Client: A tryptophan stands out on the surface I want to cover, next to a cysteine in a loop and close to a helix rich in glutamates. The target is a DUF4920 domain-containing protein from a Chlorobiota bacterium, and the binder is an 87-residue minibinder. Here are the starting sequences.
Target: MNIFIILICIITLNSCTKNKEYLGKEPTFQGQTLTVSQLLNRNLKQTHVRITGKVANVCKTEGCWFILQDKSQSIRCVFENPSINMDQVNMHKTMSFEGSLIDQIIDEETAEEYAKQEGRDVHVSGKQRISVFVISTILLEE
Starting binder: DQELVKEAAKALYKKFIKLKYWLQTKVNGNEEAEKYFKKFRKAVKKYTKVYLKALKENNFDEKNAKKLEKIAKKVIKLYRIIMKILQ

Backbone model:
């Protein structure tokens, strides 16, 4: 059989290298990608959006949480599905995600834990209301 | 064998920590689920303490394995209760 057929098979086998465009749910957001500050300033609660920012402070125990930030503001991110693999969430890189912003009430112990993780030196008293971005999709495109 | 126990304990530790942060958002606003989640967090804290001590001492003998197993069963039982409430 000729060398061209073999070359085509090699090319197609190399194309089997995964170029996943996302992890988690299929991305469905059709609007403008928001910065962290735009999301928070517009207070878009329980609305499916796409956000972008720089990944900071990643949970050391793999896939628990991370902080997404822009020049002005930051938000704690958690995953809708605990099976999402965090291997693709890279410290110090700008990345994009789909999900929704929620409010939650956390107790004093949890609020102190989160403050330490986020490098905030504040004394926390009582229950706190915080905003959290619940991620359905990690976008891997460059 | 102690290496097998060590690897199993590590896998459970990682899973329990991940479930703790995930459940924090899922129980929000459900008073009954939040009650059991408090117990869940306490059990995960106990598991973490025993696991990290065993890791620091590099000692995953039968005594530590049984202790970790007992706490892990409590964590899993509480997880199942929470998930039934949220169902």
């Amino acid at each position: 059989m000729n060398i061209f057929i073999i070359l085509i098979c090699i090319i197609t086998l190399n194309s089997c290298t995964k170029n996943k465009e996302y992890l988690g749910k299929e991305p469905t957001f059709q609007g403008q990608t928001l910065t962290v500050s735009q999301l928070l300033n517009r207070n878009l609660k329980q609305t499916h959006v796409r956000i972008t920012g720089k990944v900071a402070n990643v949970c050391k125990t793999e896939g628990c949480w991370f902080i997404l930030q822009d020049k002005s503001q930051s938000i704690r991110c958690v995953f809708e599905n605990p099976s999402i693999n965090m291997d693709q969430v890279n410290m110090h890189k700008t990345m994009s995600f789909e999900g929704s912003l929620i409010d939650q009430i956390i107790d004093e112990e949890t609020a102190e834990e989160y403050a330490k993780q986020e490098g905030r030196d504040v004394h926390v008293s009582g229950k706190q209301r915080i905003s959290v971005f619940v991620i359905s999709t990690i976008l891997l495109e460059e | 064998d102690q290496e097998l126990v060590k690897e199993a304990a590590k896998a459970l530790y990682k899973k329990f920590i991940k479930l703790k942060y995930w459940l924090q958002t899922k129980v929000n606003g459900n008073e009954e689920a939040e009650k059991y989640f408090k117990k869940f967090r306490k059990a995960v804290k106990k598991y973490t303490k025993v696991y990290l001590k065993a890791l620091k001492e590099n000692n995953f003998d039968e005594k530590n394995a049984k202790k970790l197993e007992k706490i892990a069963k409590k964590v899993i039982k509480l997880y199942r209760i929470i998930m039934k409430i949220l169902q």

Consultant: That tryptophan is the target's Trp65. In the starting model, the binder's Tyr21, on its first helix, packs against Cys64, Trp65 and Tyr114 and hydrogen-bonds with Glu113 and Gln117. Farther along that helix, Trp22 meets the loop at Glu80 and Pro82, and Thr25 rests on strand residue Ile102. The second helix brings Arg41 to Asp107 and Thr110. The structures are modelled, and each result is a predicted change in binding, not a measured one. I'll call the best design so far the reference.

Client: Start with helix 1. What's the verdict on I17V combined with Y21L?

Consultant: Unfavourable, with much weaker predicted binding, so the reference stays. Ile17 packs on the target's Thr61, and Tyr21 has the contacts I described. With both substitutions, the model no longer places either residue confidently. Leucine lacks tyrosine's ring and hydroxyl, which probably matters beside Trp65 and Glu113, but the pair can't show which substitution does the harm.

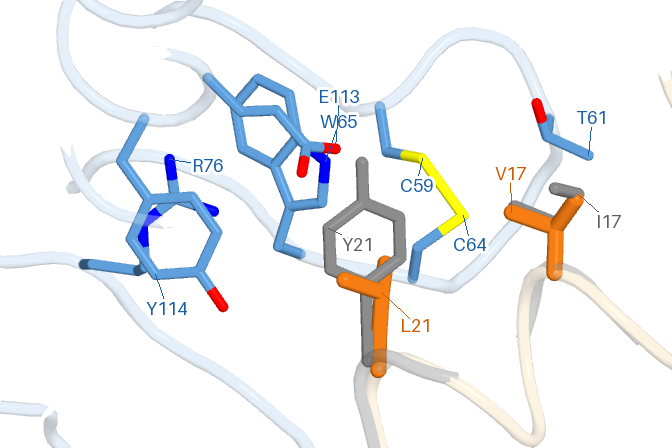
I17V and Y21L, old side chains in gray and new ones in orange, near the target's Cys64, Trp65, Glu113 and Tyr114 in blue. Dashes in these pictures mark polar contacts in a single prediction; the text counts only contacts that most of the models share.

Client: Would Y13L on helix 1, together with R41V on helix 2, disrupt binding to the target?

Consultant: Yes, binding is predicted to weaken, and the reference is unchanged. Tyr13 only grazes Thr61, whereas Arg41 forms a salt bridge with Asp107 and a hydrogen bond with Thr110. Neither Leu13 nor Val41 keeps a steady contact. Valine has no charge to offer Asp107, a plausible reason for the loss, though the substitutions aren't separated.

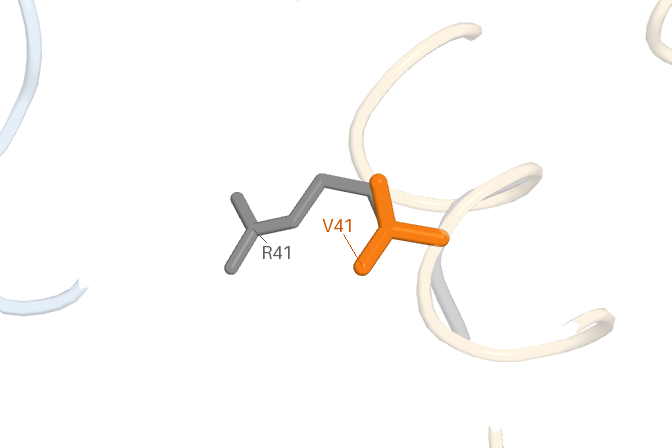
R41V on the binder's second helix, with no target residue close enough to be drawn.

Client: Should I prioritize I17R plus T25I, both on helix 1, when choosing which binders to make?

Consultant: No, deprioritize it; predicted binding falls and the reference stands. Arg17 gives up the packing on Thr61 and merely brushes Cys64. Ile25 does the opposite, keeping Ile102 and adding Val78 and Val132. Since position 25 gains apolar contact, the trouble may lie with Arg17, but this variant can't prove it.

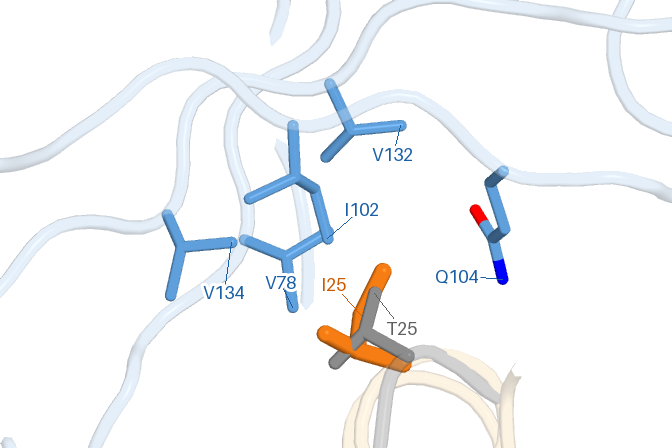
T25I beside the target's Val78, Ile102, Gln104, Val132 and Val134.

Client: Back to helix 2, with a single substitution. Would R41W tighten or loosen the grip on the target?

Consultant: Loosen it, by a large predicted margin, so the reference doesn't change. Trp41 loses both the salt bridge with Asp107 and the hydrogen bond with Thr110, and just skims Glu113. Nearby, Lys18 moves its packing from Gly63 to Cys64. The likely reason is lost charge pairing, which a neutral aromatic ring can't replace.

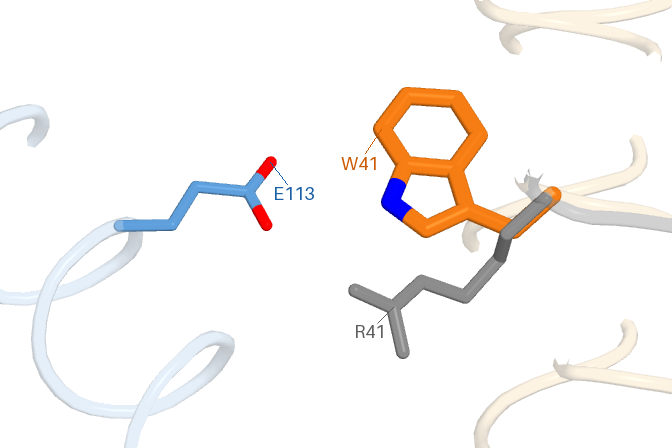
R41W near the target's Glu113.

Client: Lys26 is near the end of helix 1. Is K26T likely to make the binder stickier toward the target?

Consultant: Yes, it's predicted to be stickier, and this variant becomes the new reference. Lys26 only grazes Glu80, and Thr26 has no steady contact at all, so the site itself doesn't explain the gain. The neighbours do change: Gln24 now hydrogen-bonds with Thr110, while Thr25 trades Ile102 for packing on Val78 and a hydrogen bond with Gln104. Those shifts may account for the improvement.

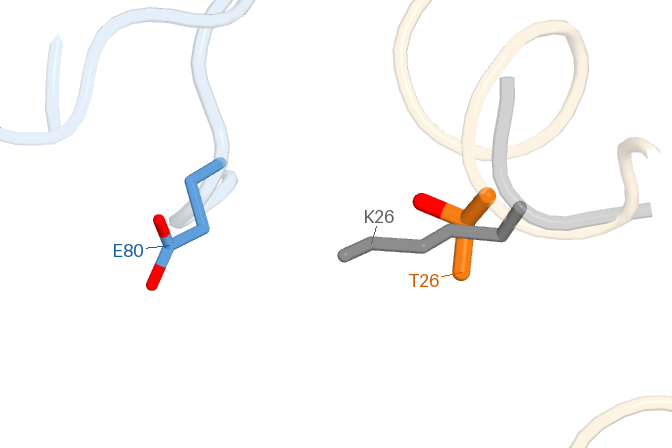
K26T near the target's Glu80.

Client: Building on K26T, look at the loop after helix 1. Rate N28S as positive, negative, or null for affinity.

Consultant: Null, most likely, so the K26T design remains the reference. Asn28's side chain hydrogen-bonds to the backbone of Asp103 and packs on Gln104. The shorter Ser28 only grazes Asp103, Gln104 and Ile105. Gln24 picks up packing on Thr110, which may compensate, but the contacts don't settle why the loss costs nothing.

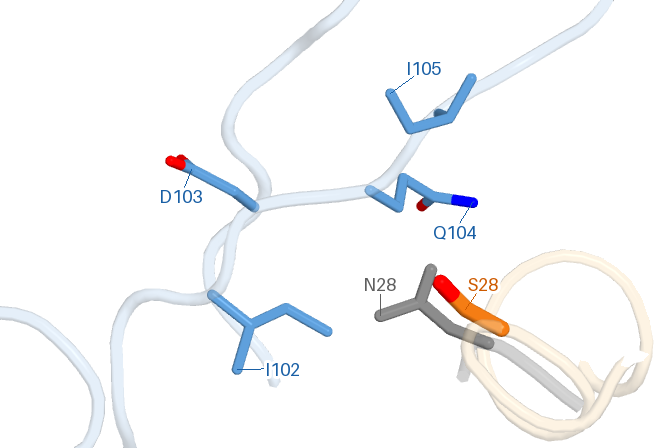
N28S beside the target's Ile102, Asp103, Gln104 and Ile105.

Client: What's the verdict on W22F, on helix 1?

Consultant: Unfavourable, with weaker predicted binding; the reference holds. Trp22 hydrogen-bonds to the backbone of Glu80 and packs on Pro82. Phe22 packs on both residues but can't make that hydrogen bond, since its ring has no polar group. Gln24 and Thr25 also lose their hydrogen bonds with Thr110 and Gln104. The missing polar group is the likeliest cause.

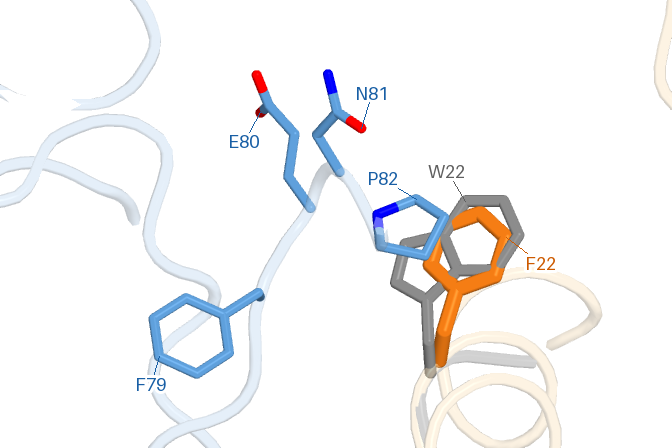
W22F near the target's Phe79, Glu80, Asn81 and Pro82.

Client: Thr25 now sits by Val78 and Gln104. Would T25Q disrupt binding to the target?

Consultant: Yes, binding is predicted to be badly disrupted, and the reference stays. Gln25 still packs on Val78, reaches Val134 and hydrogen-bonds to the backbone of Phe79. In exchange, Thr25's bond with Gln104 goes, as do both of Gln24's hydrogen bonds, to Gln104 and Thr110. A longer polar side chain probably suits this largely apolar strand surface poorly.

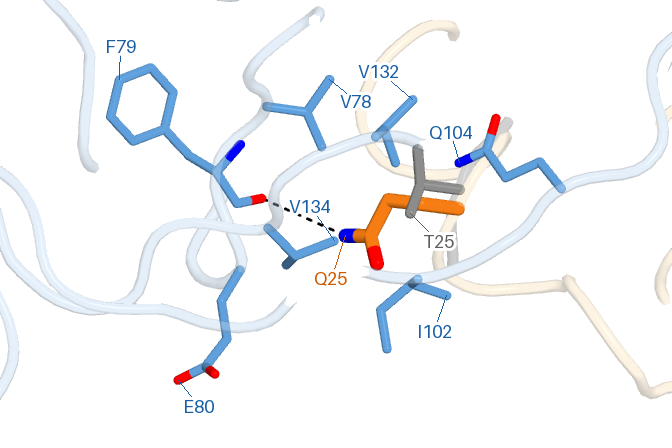
T25Q among the target's Val78, Phe79, Ile102, Gln104 and Val134.

Client: Should I prioritize K14E with Y21D, both on helix 1?

Consultant: No, deprioritize it; predicted binding falls sharply and the reference is kept. Lys14 lightly touches Thr61 and Glu62, while Tyr21 holds the Trp65 pocket and bonds with Glu113 and Gln117. Neither new residue is placed confidently. Both substitutions put negative charge near target glutamates, so repulsion is a reasonable inference, with the blame undivided.

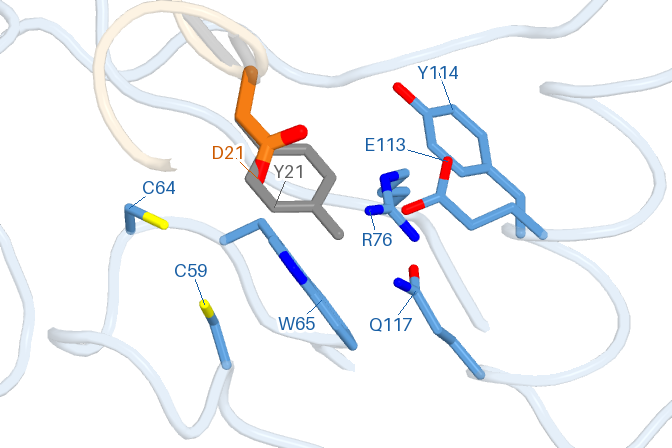
Y21D near the target's Cys64, Trp65, Glu113, Tyr114 and Gln117.

Client: Return to position 25 with an aromatic. Would T25Y tighten or loosen the grip?

Consultant: Loosen it, again by a large predicted margin; the reference is unchanged. Tyr25 packs on Val78 and Val134 and hydrogen-bonds to the backbone of Glu80, but the bond with Gln104 is gone. Gln24 gains packing on Thr110. The new contacts don't rescue the design, perhaps because the side chain is too large for this spot.

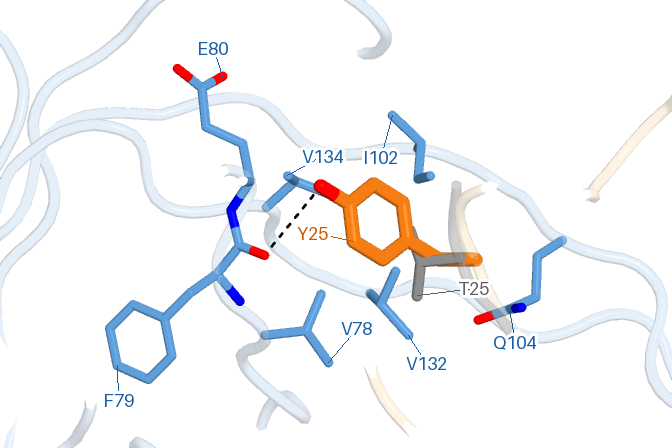
T25Y among the target's Val78, Glu80, Ile102, Gln104 and Val134.

Client: Now something smaller there. Is T25V, paired with L52E on helix 2, likely to make the binder stickier?

Consultant: Yes, likely stickier by prediction, and this variant becomes the new reference, carrying K26T along. Val25 packs on Val78 and Ile102, giving up the hydrogen bond with Gln104. Trp22 adds packing on Glu80, while Gln24 loses its bond with Thr110. Position 52 has no steady target contact before or after. A small apolar side chain plausibly fits beside Val78 and Ile102, but L52E's share remains unknown.

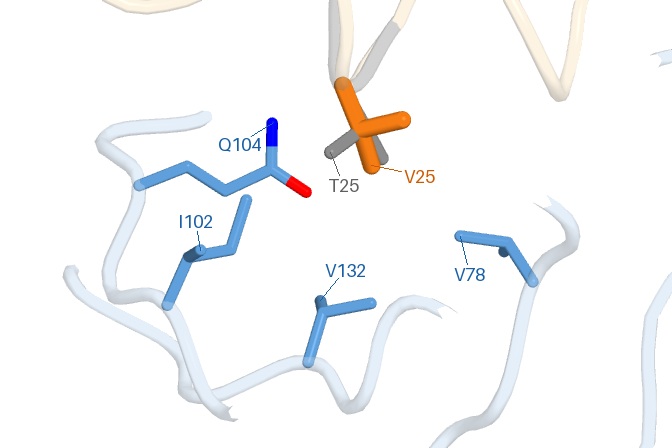
T25V beside the target's Val78, Ile102, Gln104 and Val132.

Client: From that new reference, rate Y47F on helix 2 as positive, negative, or null for affinity.

Consultant: Null, most likely, so the reference stays. Neither Tyr47 nor Phe47 has a steady contact with the target. Removing a hydroxyl away from the interface would be expected to matter little.

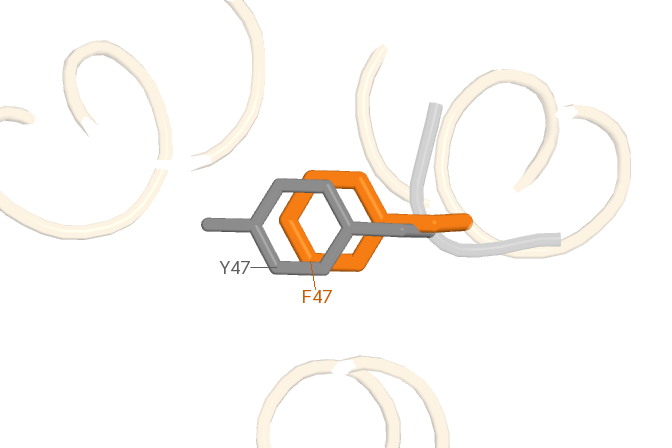
Y47F on the binder's second helix, with no target residue close enough to be drawn.

Client: What's the verdict on I17A together with R41E?

Consultant: Unfavourable, with far weaker predicted binding; the reference stands. Ala17 still packs on Thr61, but Glu41 replaces Arg41's contacts with Asp107 and Thr110 by a like charge close to Glu113. The whole pose shifts: Lys18 leaves Glu62 for Pro82, and Tyr13 takes over from Lys14 at Thr61. Charge repulsion at position 41 is a likely contributor, though the pair isn't resolved.

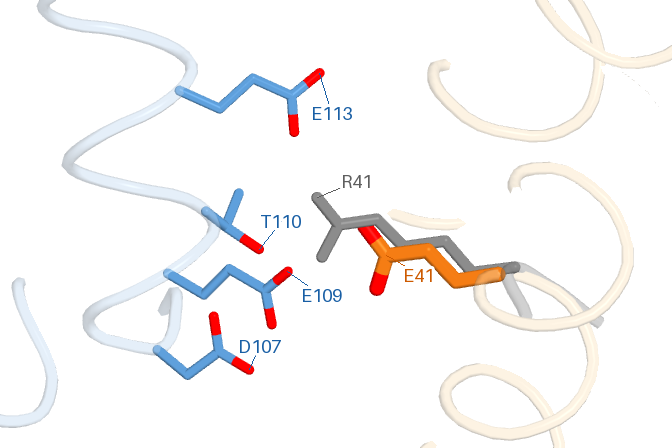
R41E near the target's Asp107, Glu109, Thr110 and Glu113.

Client: Gln24 faces that same acidic helix from helix 1. Would Q24R disrupt binding?

Consultant: Yes, predicted binding weakens, and the reference is retained. The backbone hydrogen bond from position 24 to Gln104 survives. Arg24 even adds packing on Thr110 and Tyr114, a salt bridge with Glu113 and a hydrogen bond with Tyr114. Meanwhile, Lys18 swaps packing on Glu62 for contacts with Pro82. The listed contacts don't explain the decline.

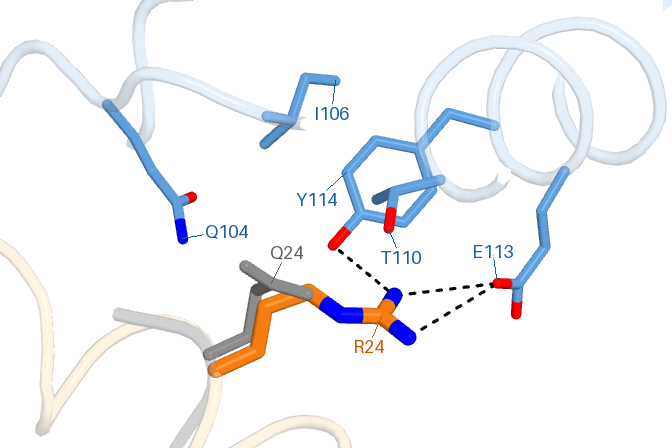
Q24R near the target's Gln104, Thr110, Glu113 and Tyr114.

Client: Lys20, also on helix 1, already pairs with Glu113. Should I prioritize K20V?

Consultant: No, deprioritize it; predicted binding falls and the reference remains. Val20 has no steady contact, so the salt bridge with Glu113 disappears. Lys18 also drops its salt bridge with Glu62, turning to Gly63, Pro82 and Ile84. Losing a positive charge opposite an acidic residue is the simplest explanation.

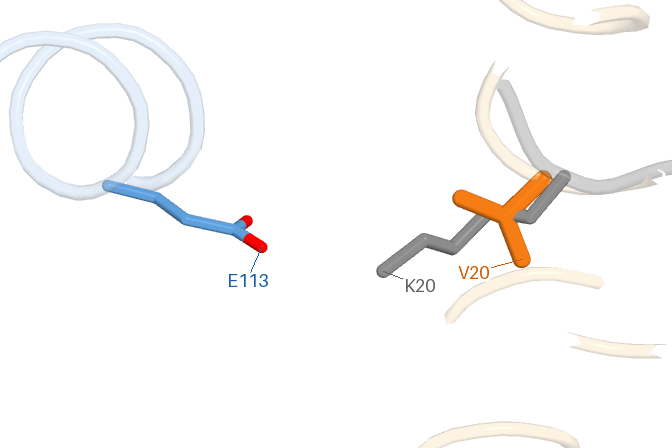
K20V near the target's Glu113.

Client: Try an apolar residue at 24. Would Q24M tighten or loosen the grip?

Consultant: Loosen it, substantially, by prediction; the reference doesn't move. Met24 keeps the backbone hydrogen bond to Gln104 and adds packing on Thr110, so its contacts don't explain the drop. Along with Q24R, it suggests that extra contact at this position needn't help.

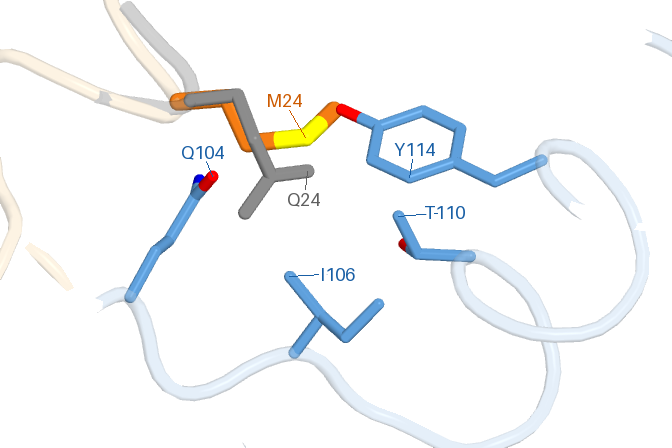
Q24M near the target's Gln104, Ile106, Thr110 and Tyr114.

Client: Is A11I on helix 1, with N58D in a loop, likely to make the binder stickier?

Consultant: No, stickiness is predicted to be unchanged, and so is the reference. None of the old or new residues has a steady target contact. That fits a neutral result, even with one side chain enlarged and another made acidic.

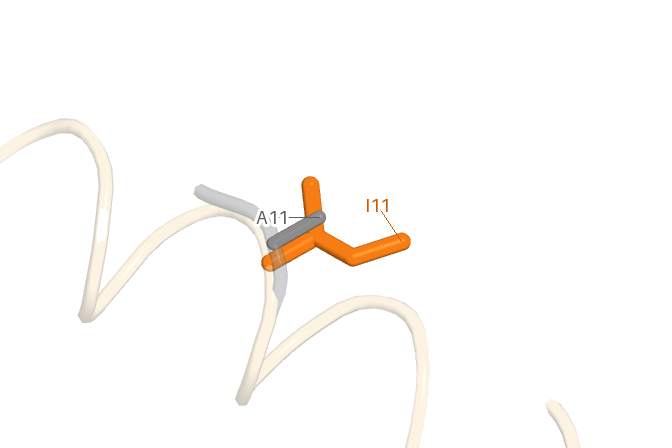
A11I on the binder's first helix, with no target residue close enough to be drawn.

Client: Rate L19N, on helix 1, as positive, negative, or null.

Consultant: Null, most likely; the reference stays. Leu19 packs on Ile11 and Pro82, while Asn19 just grazes Pro82. Trp22 gains packing on Asn81, which may offset the lost apolar contact, though that's uncertain.

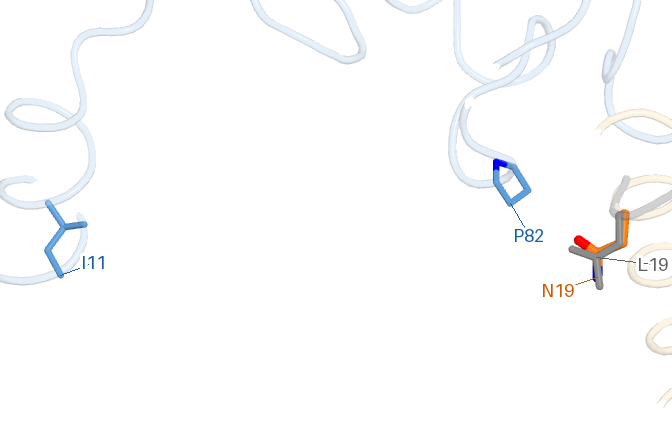
L19N near the target's Ile11 and Pro82.

Client: Last, what's the verdict on I17M with N28Q?

Consultant: Unfavourable, with far weaker predicted binding, so the reference is kept. Met17 still packs on Thr61. Gln28 keeps Asn28's contacts with Asp103 and Gln104 and adds a hydrogen bond to the backbone of Ile105. Elsewhere, Lys18 loses its salt bridge with Glu62 and Lys14 its packing on Thr61. The longer side chains may disturb those neighbours, but the pair hides which one matters.

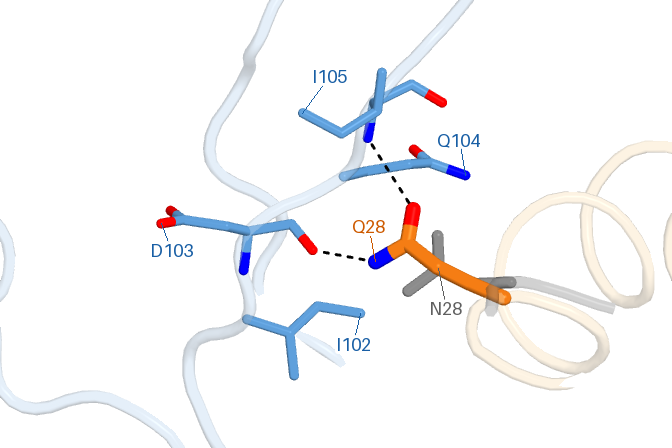
N28Q beside the target's Ile102, Asp103, Gln104 and Ile105.

Client: So which design finishes on top, and what does it look like?

Consultant: The reference from T25V plus L52E, which also carries K26T. It's predicted to bind far better than the start, through a confidently modelled interface. Its first helix also packs Ala8 and Leu12 on Phe4, and its third helix meets Ile3, Phe4 and Leu7.
Final binder: DQELVKEAAKALYKKFIKLKYWLQVTVNGNEEAEKYFKKFRKAVKKYTKVYEKALKENNFDEKNAKKLEKIAKKVIKLYRIIMKILQ

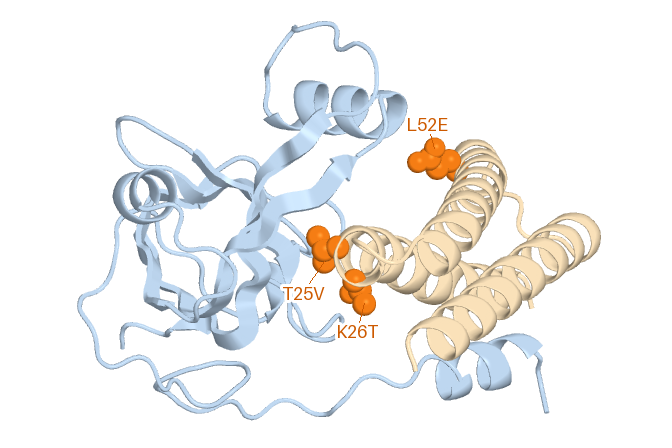
The whole final complex, with the target in pale blue, the binder in pale orange, and the side chains that differ from the start as orange spheres.

Client: What does this target want from a binder?

Consultant: The predictions favor positive charge opposite its acidic residues: Lys20 for Glu113, and Arg41 for Asp107, with Thr110 alongside. K20V and R41W each lose ground alone. Lys14 and Lys18 sit by Glu62, so acidic side chains there or near Glu113 look risky.

Keep Trp22, which combines packing with a hydrogen bond that phenylalanine can't make. Keep Tyr21 at the Trp65 pocket too, though both of its replacements were tested alongside other substitutions. The same caution applies to Ile17: every variant that changes it does worse, always with a partner.

At position 25, favor a small side chain. Valine appears in the best design, though paired with L52E, while glutamine and tyrosine fare badly alone. Isoleucine is unresolved. Leave Gln24 in place, since arginine and methionine both weaken predicted binding despite added contacts.

There's freedom at position 19, and at 28 for serine, while positions 11, 47 and 58 look neutral in the changes tried. K26T helps without touching the target steadily, so judge a substitution by the whole predicted interface, not by its own contacts alone.